Student: The target is an actinomycete protein of the polyketide cyclase/dehydrase and lipid transport family, possibly a single domain. How does the starting nanobody sit on it?

Target: MRLLFEVTGVVHAPLEDVRARMFADVGESGSHRLVDRDQGVIAYWGDWWYRGEDSLHPHPEGALVRHRVYNIARQGNWAPYLANKLFLGYRARLEASMRERVRQLEG

Starting nanobody: QVQLQESGGGLVQAGGSLRLSCAASGRTSSIDAIGWFRQAPGKEREFVATVAVLSGSTVYADFVKGRFTLSRDNAKNMVYLQMNSLKPEDTAVYYCGANVLVTSRGIIYPVFYWGQGTQVTVSS

Backbone model:
Amino acid sequence: MRLLFEVTGVVHAPLEDVRARMFADVGESGSHRLVDRDQGVIAYWGDWWYRGEDSLHPHPEGALVRHRVYNIARQGNWAPYLANKLFLGYRARLEASMRERVRQLEG
Amino acid sequence: QVQLQESGGGLVQAGGSLRLSCAASGRTSSIDAIGWFRQAPGKEREFVATVAVLSGSTVYADFVKGRFTLSRDNAKNMVYLQMNSLKPEDTAVYYCGANVLVTSRGIIYPVFYWGQGTQVTVSS
């Protein structure tokens, strides 16, 4: 799988408070989802190209939340065209979504 | 929850033309990009043409450039593929496909919807 891009946000709250909020009501790991509270990772994917990963990390000002998007398509020729075209505004949308998520995690 | 329905496929002689249509219904305001893909027997599905809804930018696969034209009617939620100068190697099932960006728990992820496909057969 190939990393397409990454978005981060600093949450100004204690790391363990952020972990508790991040993992509230997320459910358990399954066939299309990984939930690992101890490692601070949530991942989900579809049957085609998309894999999204959230991870939680220590930060001097609180906690760092990182979201990564991967291309996991087995058919390679057209996925880069879609990723390039579909993602022209997608990064900006993810950055805006991360800002909102940071606000919610700061409680 | 987007539904896509293709039409306009059929049998045509080499050098001929067809116009494919894709009707989108459901939560169509959430579509970020829409376009056409094709799959020949025994081959993987491949990209043909797509348009980004917000910018209007179109992209064509290299094999299509100059022969096919993608257009759309936003008022009717229709996307068209005008296929000219058809070749036997264009024979495939043509699928309409749409990318929808969904936000869940502060995460944006793409949900891709496929139509059922329409057969295009180009005889030599």

Tutor: It has no reliably predicted placement. All structures and binding effects here are computed estimates, not measurements. Numbering is sequential along each chain, not by an antibody scheme, and substitutions are always in the binder.

Student: What about alanine 33 to isoleucine in CDR1, with tyrosine 109 to arginine in CDR3? Neither has defined contacts yet.

Tutor: The design ranks better and becomes the incumbent, the best so far, on which new substitutions are made. Ile33 rests against target Leu86 and Arg109 against target Tyr50. Either could be helping to settle the binder.

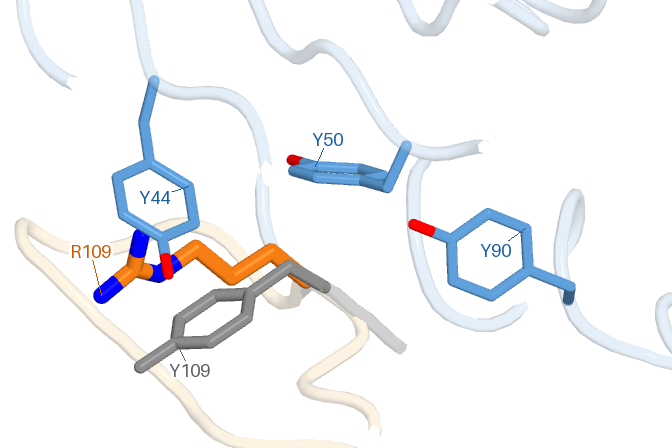
Tyrosine 109 to arginine near target Tyr44, Tyr50 and Tyr90, with the old side chain gray, the new orange and target residues blue. In every panel, a dashed line is a polar contact in that particular model; the text goes by what most predictions agree on, which may be fewer bonds.

Student: Arginine 105 to asparagine, with isoleucine 107 to arginine? Arg105 touches target Val26 and hydrogen-bonds with Asp25 and Arg101; Ile107 lies against target His67, Ser97 and Met98.

Tutor: A large predicted loss, leaving no dependable pose. A charge at 107 may suit that partly greasy site poorly.

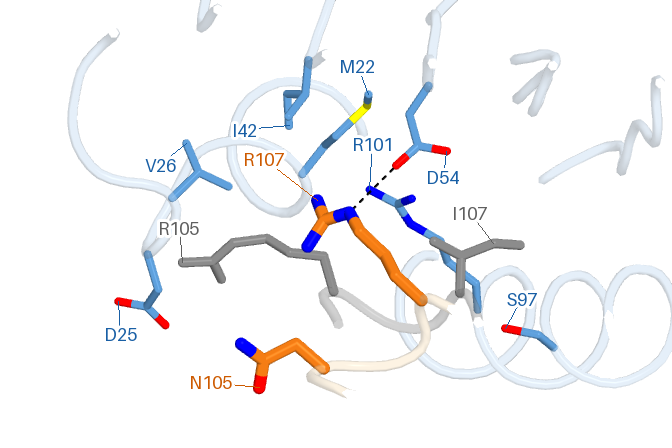
Arginine 105 to asparagine and isoleucine 107 to arginine, near target Asp25, Val26 and Arg101.

Student: Leucine 101 to proline, with isoleucine 108 to arginine? Leu101 meets target Tyr90; Ile108 hydrogen-bonds to it through the backbone and contacts target Arg93 and Leu94.

Tutor: This ranks worse, and placement becomes uncertain. Proline may distort CDR3, or Arg108 may repel target Arg93.

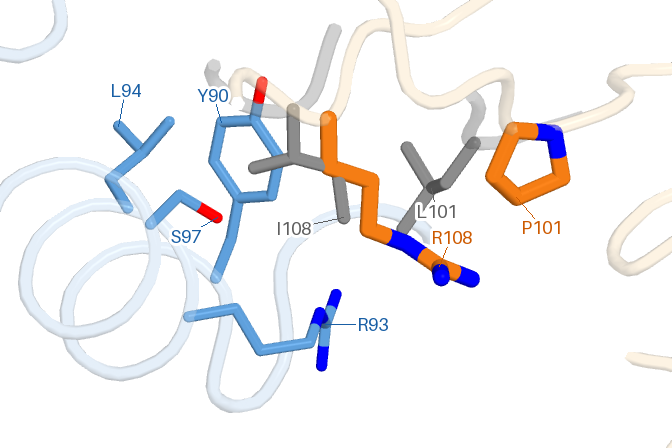
Leucine 101 to proline and isoleucine 108 to arginine, near target Tyr90, Arg93 and Leu94.

Student: Isoleucine 33 to glutamate, with isoleucine 107 to valine? They touch target Leu86 and the Met98 site, respectively.

Tutor: The pair underperforms in silico, without a settled pose. Both substitutions remove hydrophobic surface, which plausibly weakens the fit.

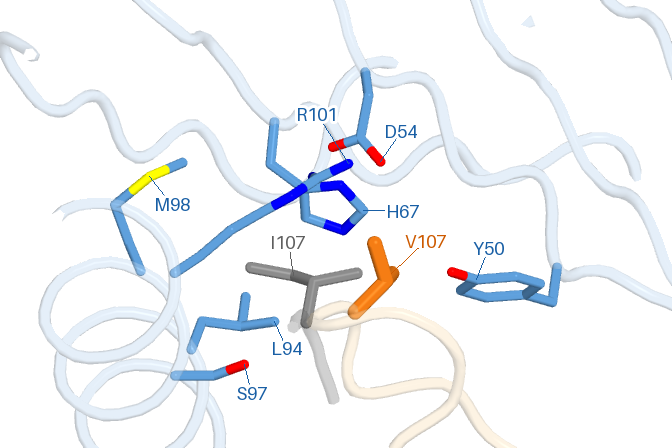
Isoleucine 107 to valine near target His67, Leu94 and Met98.

Student: Glycine 106 to serine, with isoleucine 107 to glutamine? Gly106 grazes target Ser97, Arg101 and Gln104, while Ile107 occupies the Met98 site.

Tutor: It ranks lower, again with no clear docking. The recurring suspect is losing Ile107, though that never changes alone.

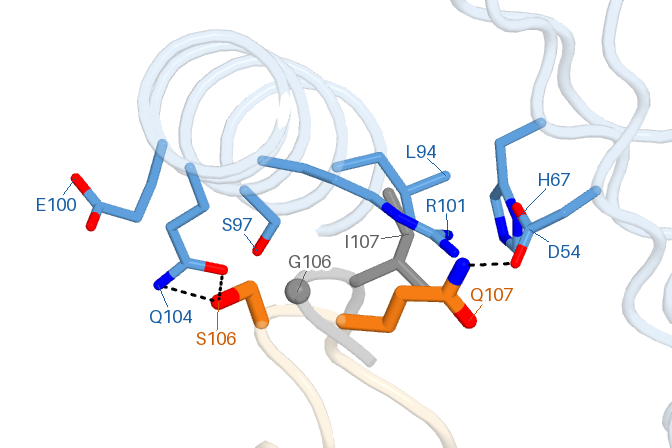
Glycine 106 to serine and isoleucine 107 to glutamine, near target His67, Ser97 and Arg101.

Student: Isoleucine 108 to tryptophan, with proline 110 to leucine? Ile108 lies along the target's Arg93 helix, and Pro110 against target Trp49 and Tyr50.

Tutor: A predicted loss, and the pose is unresolved. Tryptophan may be too bulky, or the loop may miss proline's rigidity.

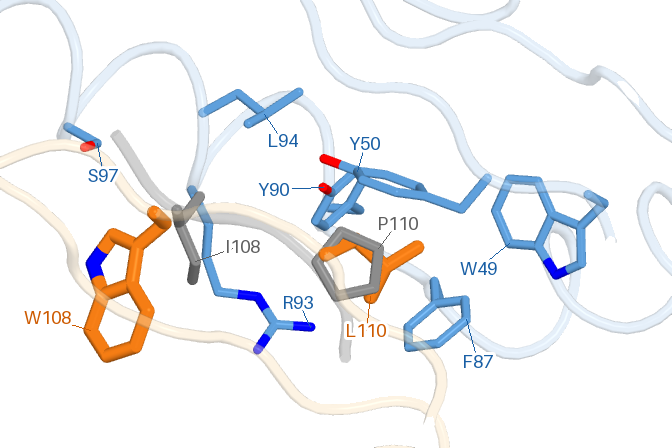
Isoleucine 108 to tryptophan and proline 110 to leucine, near target Trp49, Tyr50 and Arg93.

Student: Arginine 105 to aspartate alone? The arginine touches target Val26 and bonds with Asp25's backbone and Arg101.

Tutor: It outperforms the incumbent in silico and replaces it. Asp105 forms a salt bridge with target Arg33, contacts Ile42 and keeps the backbone hydrogen bond to Arg101. With target arginines nearby, a negative charge probably fits better than a positive one.

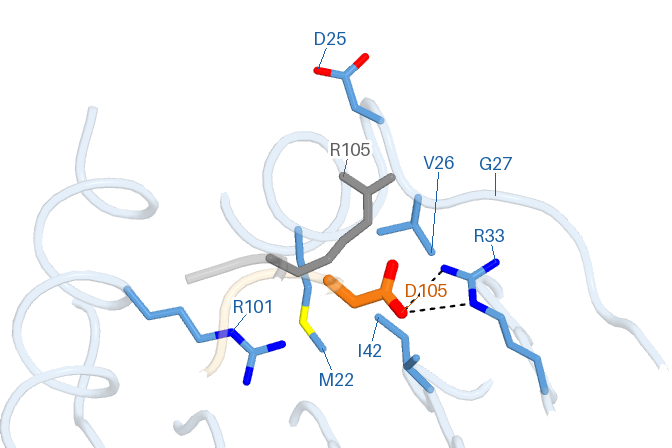
Arginine 105 to aspartate near target Arg33, Ile42 and Arg101.

Student: Threonine 50 to lysine in CDR2, with arginine 109 to proline? Thr50 touches target Leu86. Arg109 contacts target Tyr44, hydrogen-bonds to Tyr50 and pairs with Asp54, though near the positive Arg101.

Tutor: The design ranks far worse and docks differently. Lys50 finds no consistent partner, and Pro109 meets target Trp49 and Tyr50. Losing the salt bridge probably contributes.

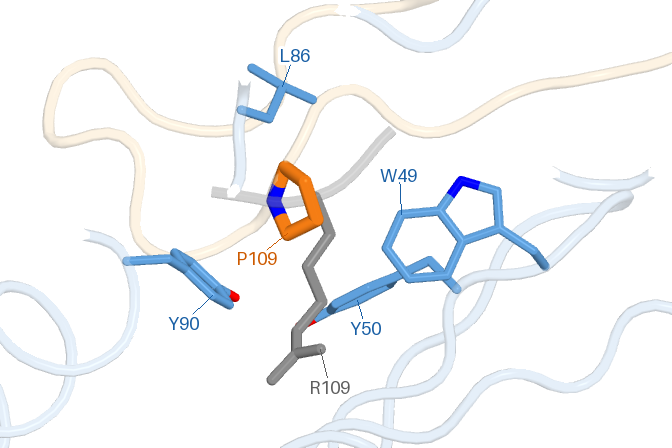
Arginine 109 to proline near target Trp49 and Tyr50, with the old binder laid onto the new pose.

Student: Aspartate 32 to alanine, with proline 110 to phenylalanine? Asp32 has a salt bridge to target Arg93; Pro110 touches target Trp49 and Tyr50.

Tutor: A predicted gain, and both are kept. The binder shifts: Ala32 only brushes target Leu86, while Phe110 spans target Trp49, Tyr50, Leu86, Phe87 and Tyr90. Binder Asn99 and Trp114 gain hydrogen bonds to target Trp49 and Asp47. Filling the aromatic cluster may outweigh the lost salt bridge.

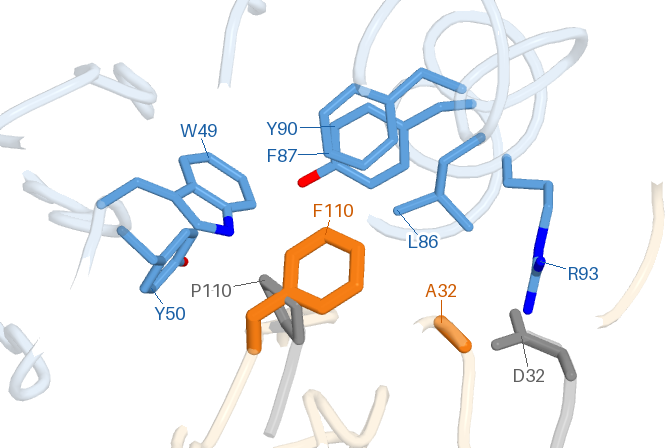
Aspartate 32 to alanine and proline 110 to phenylalanine, near target Trp49, Phe87, Tyr90 and Arg93.

Student: Threonine 50 to valine, with glycine 106 to threonine? Thr50 now skims target Trp48, and Gly106 target Ser97 and Arg101.

Tutor: The ranking is essentially unchanged, so the incumbent stays. Val50 nestles against target Trp48 and Leu82, and Thr106 grazes Ser97, but Arg109 loses its salt bridge. These effects may cancel.

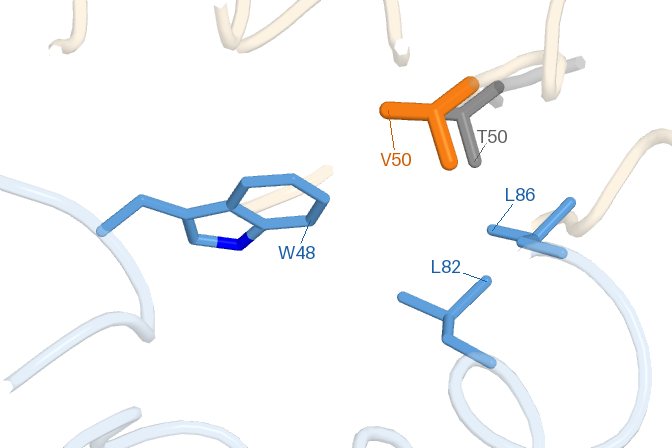
Threonine 50 to valine near target Trp48, Leu82 and Leu86.

Student: Alanine 32 to isoleucine, where alanine just reaches target Leu86?

Tutor: It ranks about level and is not kept. Ile32 makes fuller contact with that leucine, which apparently adds little.

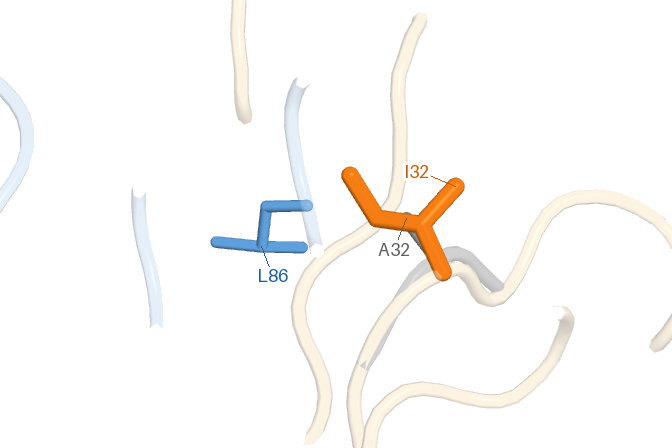
Alanine 32 to isoleucine beside target Leu86.

Student: Asparagine 99 to methionine, with phenylalanine 110 to isoleucine? Asn99 hydrogen-bonds to target Trp49, and Phe110 fills the aromatic cluster.

Tutor: This underperforms in silico. Met99 loses the bond, Ile110 no longer reaches target Leu86, and neighboring binder residues 108 and 109 shed contacts. Either substitution could be loosening the loop.

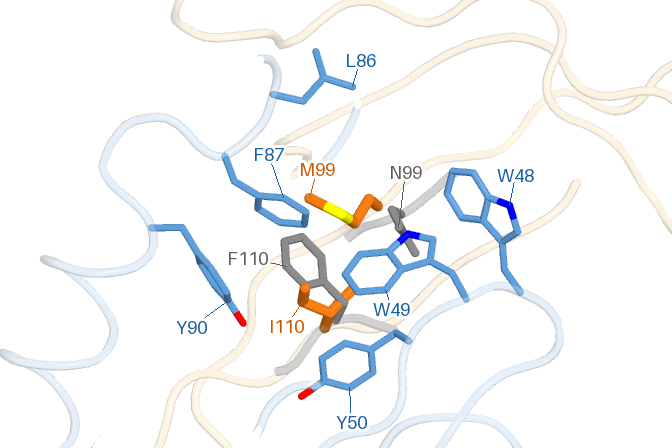
Asparagine 99 to methionine and phenylalanine 110 to isoleucine, near target Trp49, Tyr50 and Leu86.

Student: Glycine 106 to glutamine, with arginine 109 to tyrosine? Gly106 skims target Ser97 and Arg101; Arg109 lies against target Tyr44 and Tyr50 and pairs with Asp54.

Tutor: It ranks far lower, with no trustworthy placement. Tyrosine cannot replace the charge pairing, and glutamine may crowd the loop.

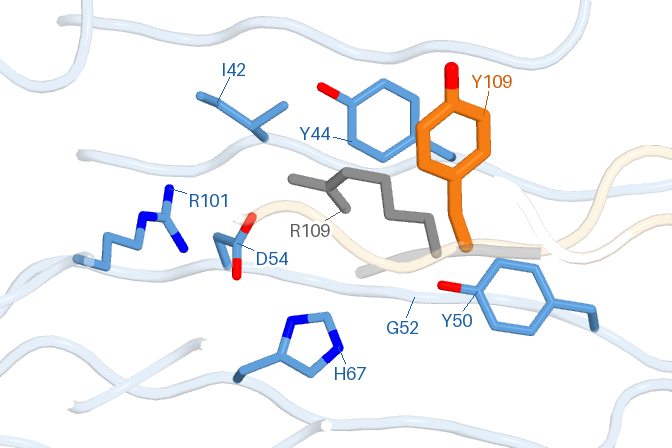
Arginine 109 to tyrosine near target Tyr44, Tyr50 and Asp54.

Student: Leucine 54 to serine in CDR2, with phenylalanine 112 to methionine in CDR3? Leu54 has no consistent contact, and Phe112 leans on target Trp48.

Tutor: A large predicted gain makes this the incumbent. Ser54 lightly touches target Leu86, Phe87 and Leu88, Met112 stays on Trp48, and Phe110 loses Leu86. The contacts do not explain so large an improvement.

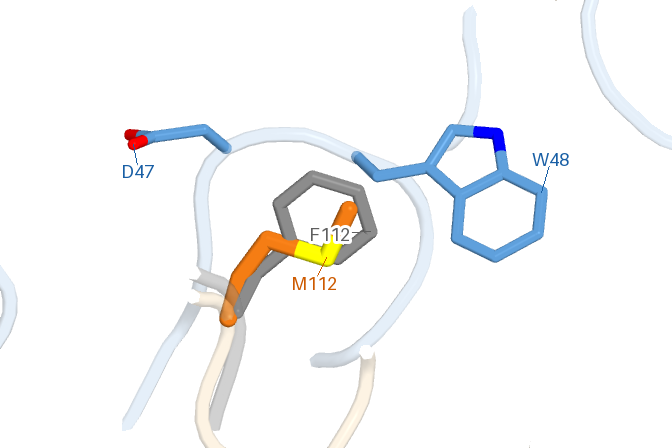
Phenylalanine 112 to methionine near target Asp47 and Trp48.

Student: Alanine 52 to isoleucine, with arginine 109 to leucine? Ala52 contacts target Leu86; Arg109 still meets target Tyr44, Tyr50 and Asp54.

Tutor: The design ranks much worse. Ile52 keeps the leucine and Leu109 both tyrosines, but the binder shifts, and neither 109 nor 105 retains its salt bridge. Hydrophobic contact at 109 seems insufficient, although Ile52's bulk could also matter.

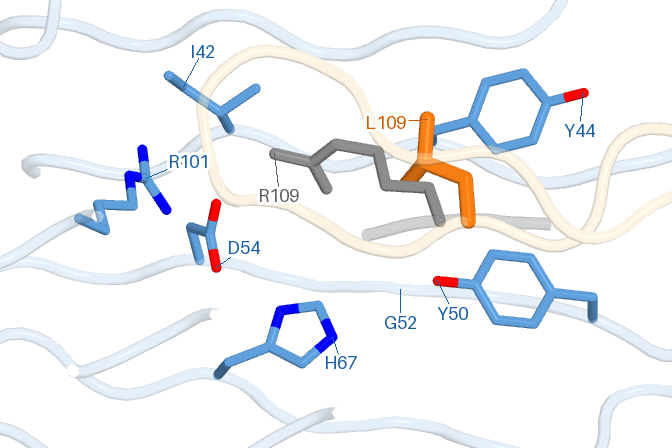
Arginine 109 to leucine near target Tyr44, Tyr50 and Asp54.

Student: Aspartate 105 to glutamate, with isoleucine 108 to threonine? Asp105 pairs with target Arg33 and touches Val26, Ile42 and Arg101. Ile108 covers target Tyr90, Arg93, Leu94 and Ser97.

Tutor: It underperforms heavily in silico. Glu105 merely grazes target Arg101, and Thr108 keeps only Tyr90 and Arg93. Length may matter as well as charge at 105, and threonine offers the helix less hydrophobic surface.

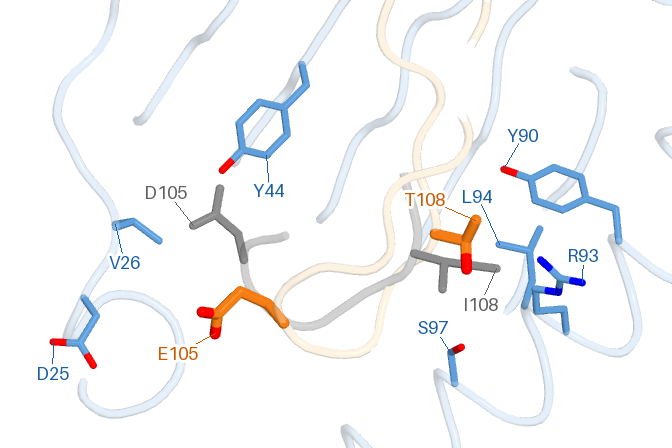
Aspartate 105 to glutamate and isoleucine 108 to threonine, near target Val26, Tyr90 and Leu94.

Student: Serine 55 to threonine, with isoleucine 107 to arginine? Ser55 brushes target Lys85, Leu86 and Leu88; Ile107 sits among target His67, Leu94, Met98 and Arg101.

Tutor: The predicted loss is large. Thr55 just reaches target Lys85. Arg107 pairs with target Asp54 but sits near the like-charged Arg101, and the shifted binder loses Asp105's salt bridge. The new ion pair probably cannot repay the lost packing.

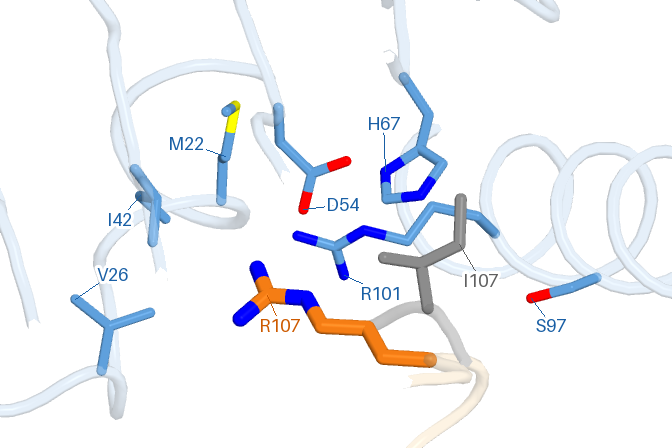
Isoleucine 107 to arginine near target Asp54, His67 and Arg101.

Student: Glycine 106 to glutamate alone, from its light contact with target Ser97 and Arg101?

Tutor: It ranks far below the incumbent. Glu106 makes only glancing contacts, including target Asp25 and Val26; the binder moves, and both Asp105 and Arg109 lose their salt bridges. Since threonine was tolerated in a paired design, length or charge seems likelier to blame than simply losing glycine.

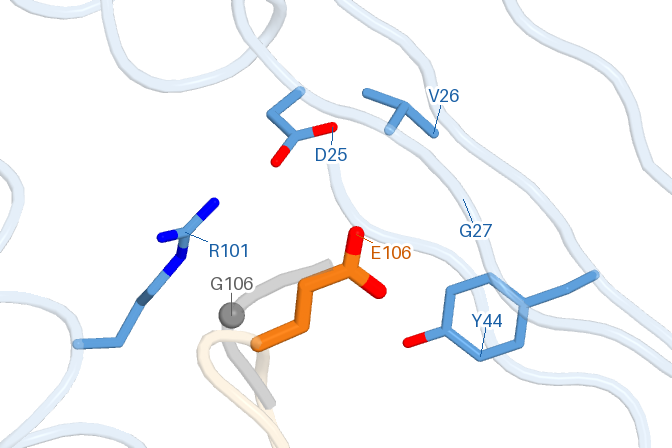
Glycine 106 to glutamate near target Asp25, Val26 and Arg101.

Student: Which design is best overall?

Tutor: The one carrying Ala32, Ile33, Ser54, Asp105, Arg109, Phe110 and Met112. It ranks far better than the start, with a confidently predicted interface.

Final nanobody: QVQLQESGGGLVQAGGSLRLSCAASGRTSSIAIIGWFRQAPGKEREFVATVAVSSGSTVYADFVKGRFTLSRDNAKNMVYLQMNSLKPEDTAVYYCGANVLVTSDGIIRFVMYWGQGTQVTVSS

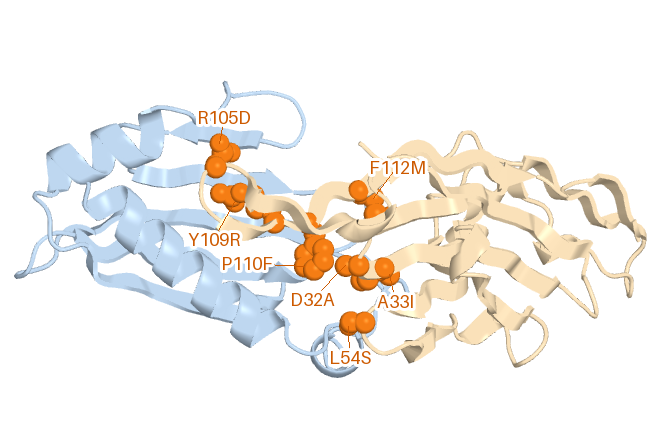
The final complex, target pale blue and binder pale orange, with side chains that differ from the start as orange spheres.

Student: So what does this target want from a binder?

Tutor: The predictions favor an interface led by CDR3: a short acid at 105 for target Arg33, isoleucines at 107 and 108 against the target's Leu94 helix, arginine at 109 for target Asp54, and phenylalanine at 110 among target Trp49, Tyr50 and Tyr90. Binder Asn99 supplies a hydrogen bond to target Trp49. Binder Ile33, Met112 and framework Phe37 and Phe47 surround target Trp48, while framework Glu44 and Trp114 engage target Arg74 and Asp47.

They argue against glutamate at 106, polar or charged replacements at 107 and 108, and removing the charge at 109. Most substitutions come in pairs, so the clearest individual evidence is for aspartate at 105 and against glutamate at 106.